Student: The target is a fibronectin type III domain-containing protein from Bacillota.

Target sequence: MTTGTLVVTFLNSHFDQKGYVGKYHFILYRVCDPANIIHTFRGQLASGERKSYTVSGLEPGNYYLVGLQLPDPKPGNIRTHPIMIYAGIETVYDVCYLKNSAADID

Starting nanobody, numbered sequentially along the chain: QVQLQESGGGSVQAGGSLTLSCAASGYQNIQVKGGWFRQAPGKENEGVAAIFHFLQNETYADSVKGRFTISRDNAKDTVYLRMNSLKPEDTAIYYCASVDLWSISMVPMLYWGQGTQVTVSS

Folding the sequences together gives this model.
Amino acid sequence: MTTGTLVVTFLNSHFDQKGYVGKYHFILYRVCDPANIIHTFRGQLASGERKSYTVSGLEPGNYYLVGLQLPDPKPGNIRTHPIMIYAGIETVYDVCYLKNSAADID
Amino acid sequence: QVQLQESGGGSVQAGGSLTLSCAASGYQNIQVKGGWFRQAPGKENEGVAAIFHFLQNETYADSVKGRFTISRDNAKDTVYLRMNSLKPEDTAIYYCASVDLWSISMVPMLYWGQGTQVTVSS
């Protein structure tokens, strides 16, 4: 096996907030090749909902999963989730925090 | 180090138009997403429009759909917000934002401009 698989799950963990909608907009790319976005994950989830995505055929190596939502008015590092992919292995990654989308146009 | 410079703010009468510009300078980077936010006196920061530089590339707040258009000039690293049919409730400080995949730092970065005032008189 020369490629690996990634399963990404997004969870809206705001269980106590009725009407809360967790929007997400994430990209996946190889750390050393940021101009080549491999996958885009975009959607929305009600409180307690989850959505999984399977990305197969990934070259082994280092990847970033990066959130692109723009609700924060301060400069700084973007939450960046480093992921290592191994040949013939299914890697599972969970993103349990989604920003409140009330002011987010994505 | 990236700097965002907003321009094009000012005062107009209701029904008028303005175009805001957000120019990135300092260092060549890979901008993946740009956006505009606004804050009116006494109100929370509100997202206005965003542009993703790939598929499904433009989004808008419901309050501005059909009136505002976001666009990008890749050659100049500049994001624009064209605002038509302006209303007094559009009065706010407008901030641009950029998500850059910083090739040297190996860490993606969020940048914000200092803001530009837009005032719409009735």

Tutor: All structures and binding effects here are predictions from computed interfaces, not measurements.

Student: What does G34R+G35R+L110Y+Y111Q do to the nanobody?

Tutor: It is predicted to be severely damaging against the starting design, our reference. The CDR1 glycines skim target L70, while L110 in CDR3 touches target I78 and shares a backbone hydrogen bond with G76. Two arginines may not fit, but with no reliable pose, the new contacts are unknown.

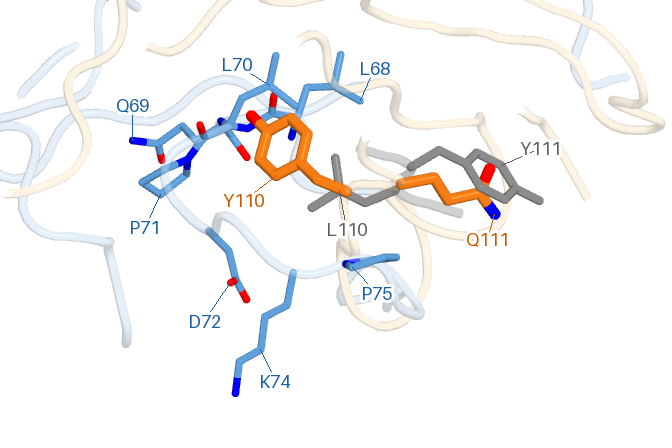
L110Y+Y111Q overlaid on the reference pose near target L70 and P71, with old side chains gray, new ones orange and target residues blue. Dashes in these pictures mark polar contacts in a single prediction; the text goes by what most predictions agree on, which may be fewer bonds.

Student: What about F52M+T59I+V107I+P108R?

Tutor: Heavy damage is predicted, with no dependable pose. In CDR2, F52 rests against target H25, I27, T40 and L68, and T59 hydrogen-bonds to the backbone of target I105. Isoleucine lacks the hydroxyl for that, and R108 would bring charge to target V66 and T80.

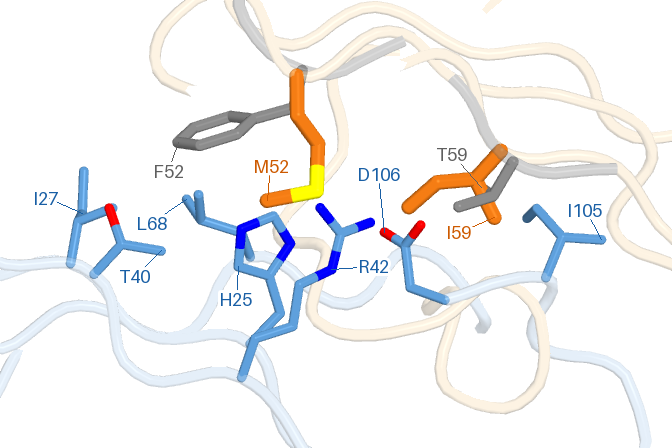
F52M+T59I overlaid on the reference pose near target H25, I27 and I105.

Student: And F52I+L101Y+W102D+L110K?

Tutor: This is also predicted to be very damaging, and its placement is uncertain. L101 in CDR3 lies against target I27, Y29 and P34. Enlarging it, removing the F52 ring or putting charge beside target I78 could each disturb nonpolar packing.

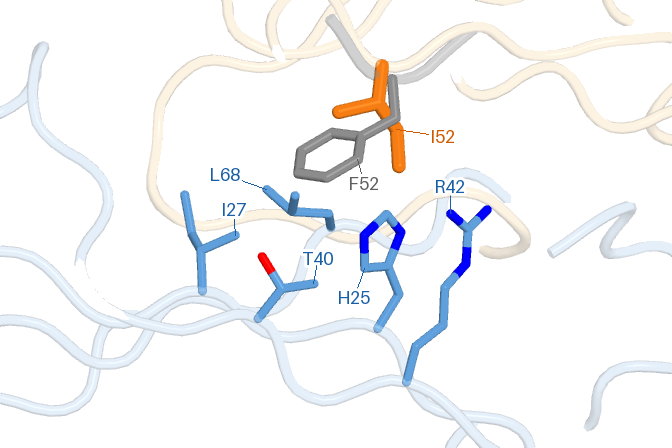
F52I overlaid on the reference pose near target H25, I27 and L68.

Student: How does V32G+V99T+L101S+L110S fare?

Tutor: The prediction is severe damage. Binder V32 touches target L68, and V99 meets L68, L70 and I78. All four replacements strip away hydrophobic surface, which may explain why no convincing pose emerges.

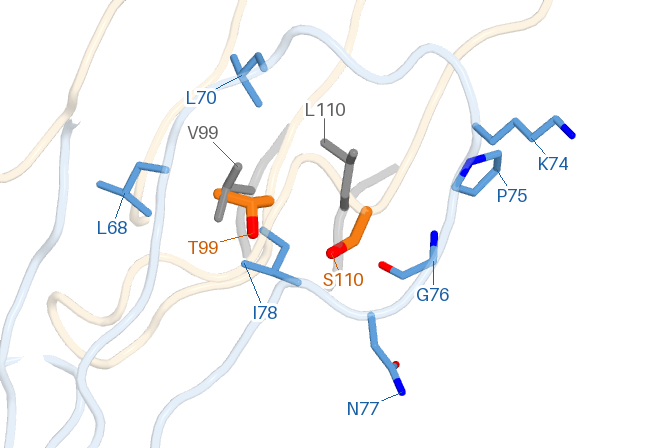
L110S+V99T overlaid on the reference pose near target L68, L70 and I78.

Student: What happens with N57E+V99I+M106A+L110M?

Tutor: It is predicted to be advantageous and becomes the reference. In CDR2, N57 has no stable partner, whereas E57 forms a salt bridge with target R42. In CDR3, M106 only brushes target V31 and Y64, but A106 settles against both and P34, with its backbone hydrogen-bonding to Y29. Perhaps the smaller residue lets the loop approach.

I99 keeps valine's partners. M110 still touches target I78, though the G76 bond goes, as does binder A50's contact with target I105. No single replacement can take the credit.

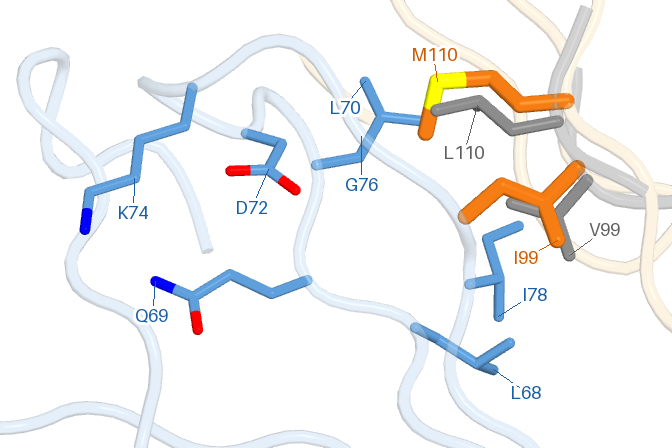
L110M+V99I near target L68, L70 and I78.

Student: From there, what does I30S+K33A+F52L+M109G do?

Tutor: It is predicted to be strongly damaging, with no trustworthy pose. K33 in CDR1 hydrogen-bonds to target H25 and the L68 backbone, and forms a salt bridge with D106. Alanine can do none of that. Serine also offers less to target P34 and A35 than I30 does.

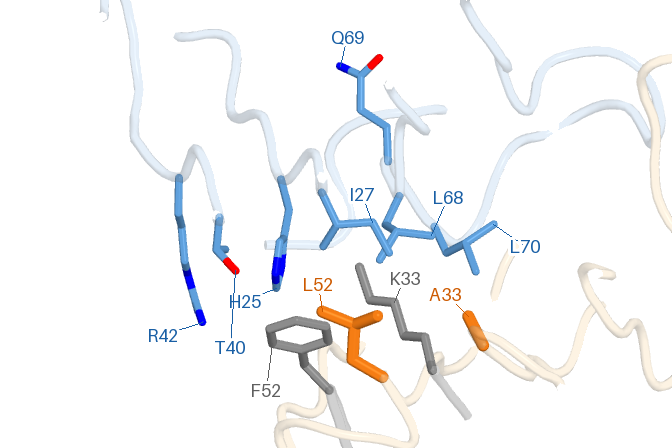
F52L+K33A near target H25, I27 and L68.

Student: And I99L+L101E+P108F+M109W?

Tutor: A large loss is predicted, and the complex is unresolved. Glutamate would put charge where L101 meets target Y29 and P34. Phenylalanine may overcrowd the spot that P108 fills against target V66, I78 and T80.

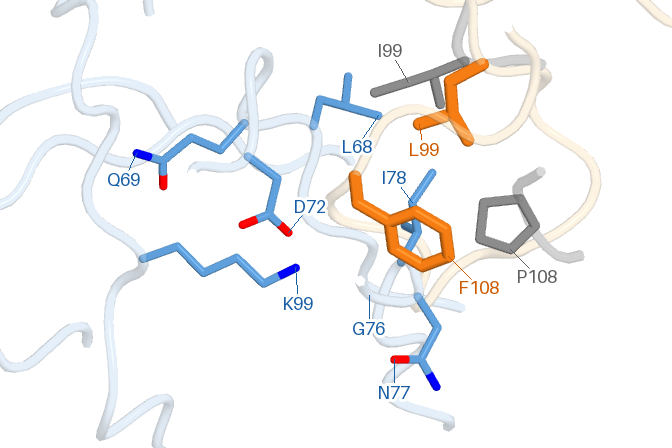
P108F+I99L overlaid on the reference pose near target L68 and I78.

Student: What about T59I+I99Y+A106F+M110F?

Tutor: Those replacements are predicted to be severely damaging. Three rings arrive where binder I99, A106 and M110 already touch the target. Crowding is plausible, though there is no reliable pose to confirm it.

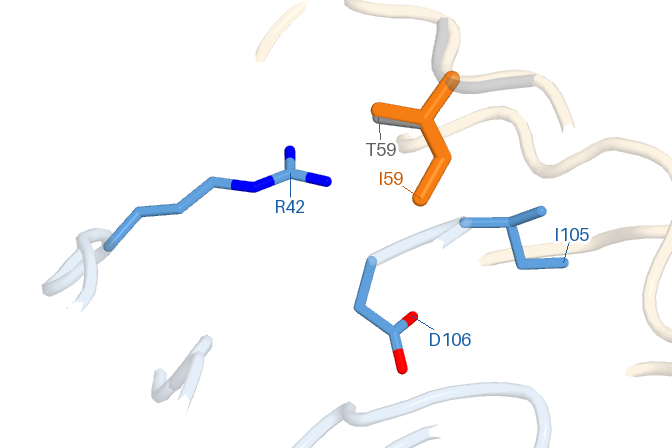
T59I overlaid on the reference pose near target R42, I105 and D106.

Student: How about I30L+V32F+K33G+S105L?

Tutor: Again the prediction is heavy damage, without a credible pose. Binder V32 only grazes target I27, I37 and L68 in this reference, and S105 grazes Y64. Any gain from enlarging them may be outweighed by losing K33's polar bonds.

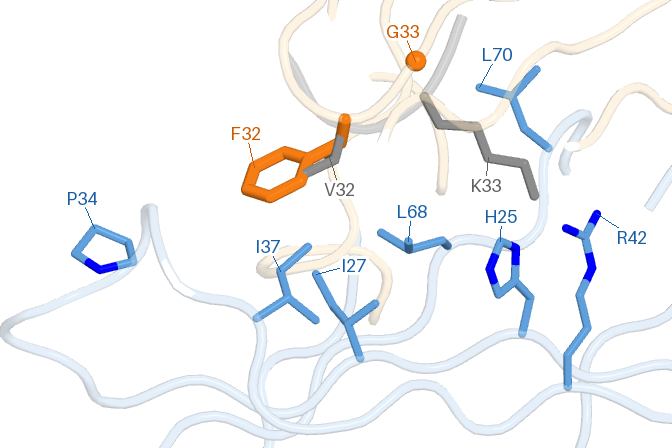
K33G+V32F overlaid on the reference pose near target H25, I27 and L68.

Student: What comes of K33W+F54I+E57R+L101M?

Tutor: It is predicted to be very damaging, and the new contacts are uncertain. Tryptophan cannot replace K33's salt bridge with target D106, and R57 would face target R42 with a like charge. Both favorable charge pairs are removed together.

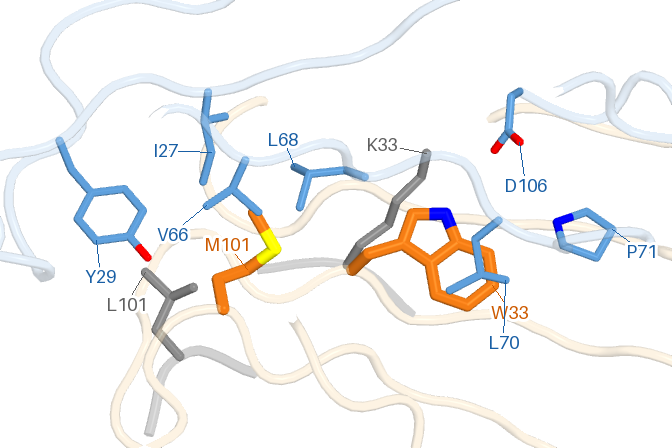
K33W+L101M overlaid on the reference pose near target Y29, L68 and D106.

Student: And K33A+E57V+S105R+A106R?

Tutor: Severe damage is predicted here too, with no settled pose. The same two salt bridges lose their binder partners, and arginine probably struggles to fit where A106 nestles among target V31, P34 and Y64.

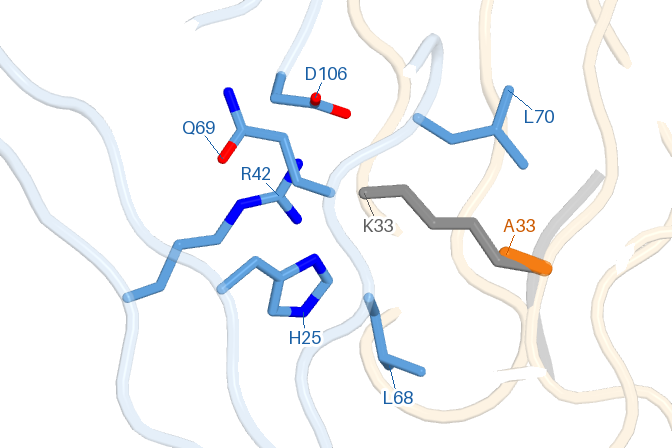
K33A overlaid on the reference pose near target H25, L68 and D106.

Student: What does F52V+E57F+L101R+A106G give?

Tutor: A design predicted to be badly damaged, with no clear placement. K33 stays, but valine offers target H25 and I27 less surface than F52, F57 cannot pair with target R42, and R101 brings charge to a hydrophobic contact.

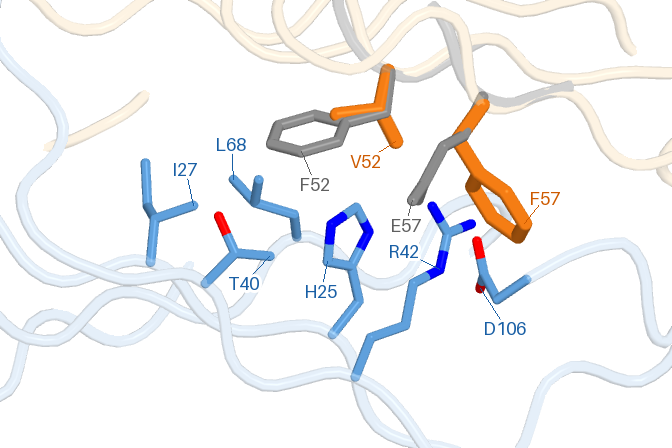
F52V+E57F overlaid on the reference pose near target H25, I27 and R42.

Student: How does I30V+G35I+F52V+F54Y compare?

Tutor: It is predicted to be strongly damaging, and its pose is doubtful. The F52 ring goes again, and isoleucine may crowd the place where binder G35 skims target L70. The replacements at 30 and 54, beside target P34 and I37 respectively, are chemically milder.

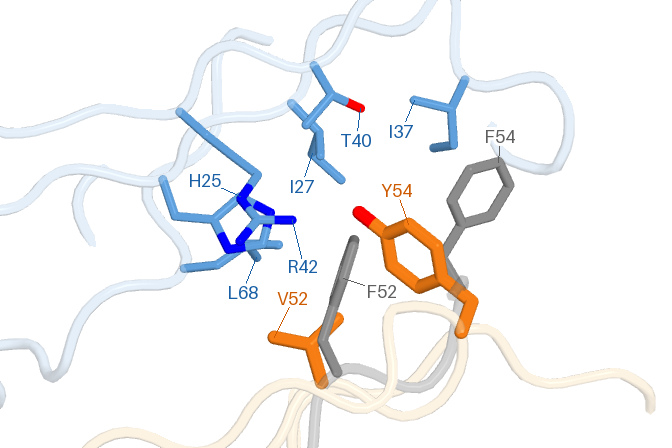
F52V+F54Y near target H25, I27 and I37.

Student: What about A50V+F52Y+I99W+A106Y?

Tutor: The predicted effect is very damaging. Every side chain grows, notably binder 99 against target L68 and L70, and 106 against V31 and Y64. I suspect overfilling, but no dependable pose shows it.

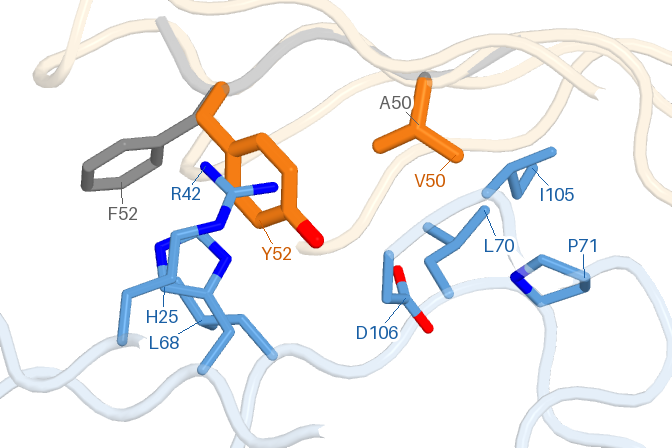
F52Y+A50V overlaid on the reference pose near target H25, L68 and I105.

Student: And F54I+T59Q+P108A+M109H?

Tutor: This is predicted to be advantageous, so it becomes the reference. T59 only touches target I105, whereas the longer Q59 also hydrogen-bonds to R42 and the D106 backbone. Binder A50 regains target I105, and framework D62 gains a backbone hydrogen bond to target D104, despite their like charges.

I54 keeps the contact with target I37. A108 retains only V66 of proline's partners, and H109, like M109, has no stable one. The added bonds may explain the gain, though Q59 is never changed alone.

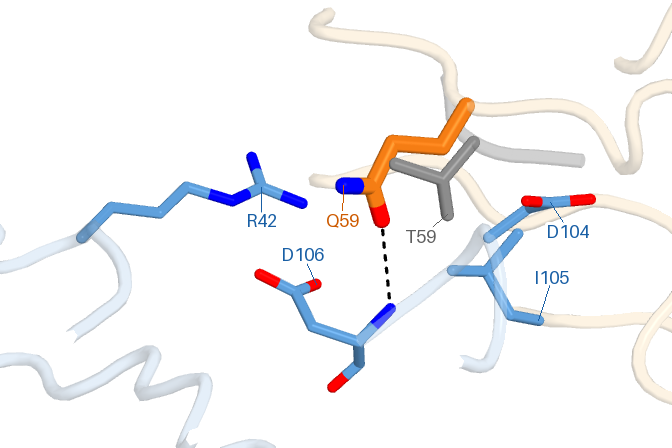
T59Q near target R42, I105 and D106.

Student: On that reference, what does N29P+I30S+K33A+M110W do?

Tutor: It is predicted to be severely damaging, leaving no reliable pose. K33's bonds, now including one to the target D106 backbone, are given up. M110 now lies against target L70 and P71, where tryptophan may be too bulky.

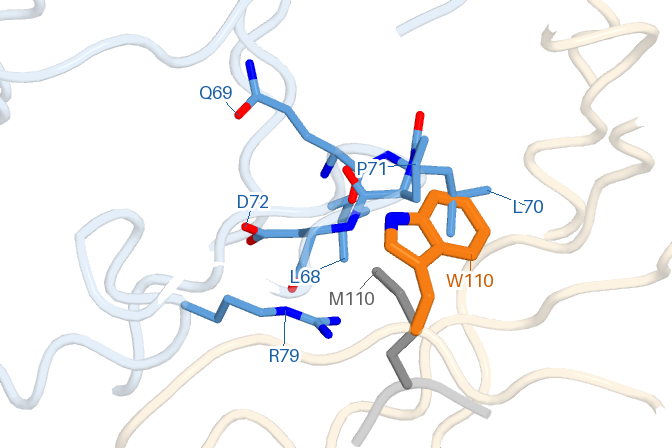
M110W overlaid on the reference pose near target L70 and P71.

Student: What about G35S+A97F+S105T+A106K?

Tutor: Heavy damage is predicted, and the pose is unresolved. Binder G35 and A97 both skim target L70 and may have little room to grow. Lysine also puts a long, charged chain into A106's snug site by target V31 and Y64.

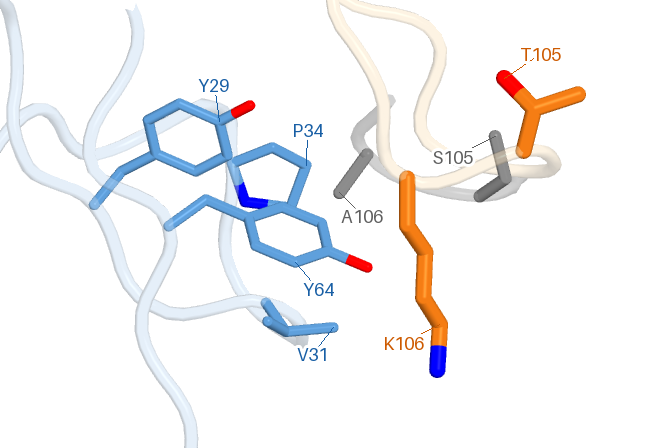
A106K+S105T overlaid on the reference pose near target Y29, V31 and Y64.

Student: How does F52L+E57S+Q59R+A106N turn out?

Tutor: It is predicted to be strongly damaging. L52 keeps only target H25 of the ring's four partners. S57 loses the salt bridge to target R42, and R59 trades glutamine's hydrogen bonds for a like charge beside that arginine. The bonds from binder K33 and D62 to target D106's backbone and D104 also go.

N106 keeps alanine's contacts and adds a hydrogen bond to the target V31 backbone, so the loss more likely comes from CDR2.

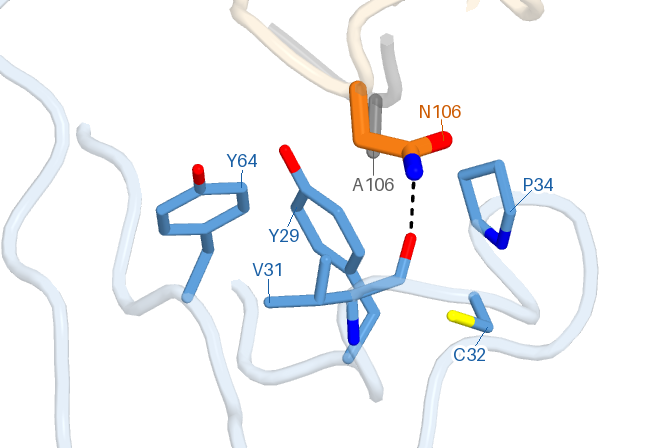
A106N near target Y29, V31, P34 and Y64.

Student: And I30V+A50F+F52Y+Q59V?

Tutor: That is predicted to be damaging, though less drastically. V30 and F50 keep their predecessors' contacts, but Y52 loses target I27 and T40, V59 loses both hydrogen bonds, and binder K33 loses target H25. New contacts from binder F37 to target P73 and binder L55 to target I37 apparently do not compensate.

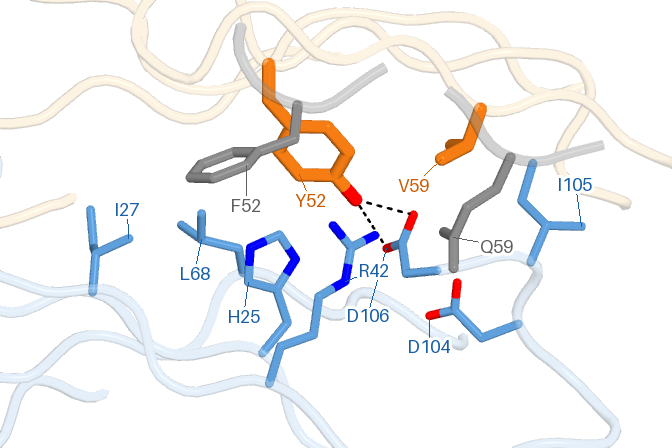
F52Y+Q59V near target H25, I27, R42 and I105.

Student: Which design is best overall?

Tutor: The one carrying N57E+V99I+M106A+L110M and F54I+T59Q+P108A+M109H. It is predicted to be far better than the start, with moderate confidence in its interface.

Final sequence: QVQLQESGGGSVQAGGSLTLSCAASGYQNIQVKGGWFRQAPGKENEGVAAIFHILQEEQYADSVKGRFTISRDNAKDTVYLRMNSLKPEDTAIYYCASIDLWSISAVAHMYWGQGTQVTVSS

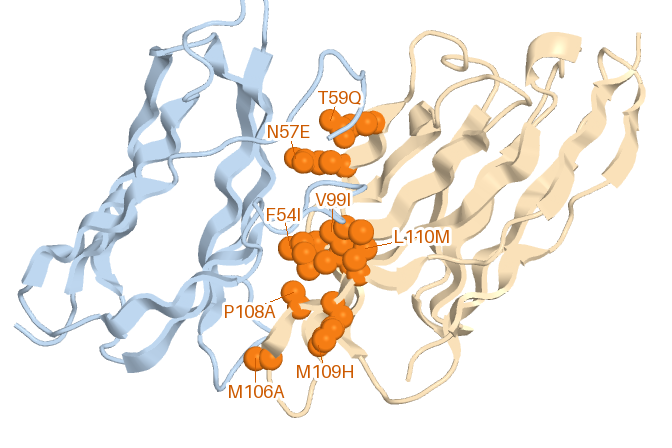
The final complex, with the target pale blue, the binder pale orange and side chains that differ from the start as orange spheres.

Student: So what does this target want from a binder?

Tutor: The predictions favor hydrophobic packing with well-placed polar partners. Binder F52 covers target H25, I27, T40 and L68, and every design replacing it fares worse. Medium aliphatic chains suit the other patches: I30 and L101 around target P34, I54 at I37, and I99 and M110 at L70. A compact residue at 106 appears to let the backbone reach target Y29.

On the polar side, they favor binder K33 for target H25 and D106, E57 for R42, and Q59 for R42 and the D106 backbone. They disfavor positive charge facing target R42, charge on the hydrophobic patches, and bulky rings at binder 99, 106 and 110. Because the replacements always come in groups, each preference remains an inference.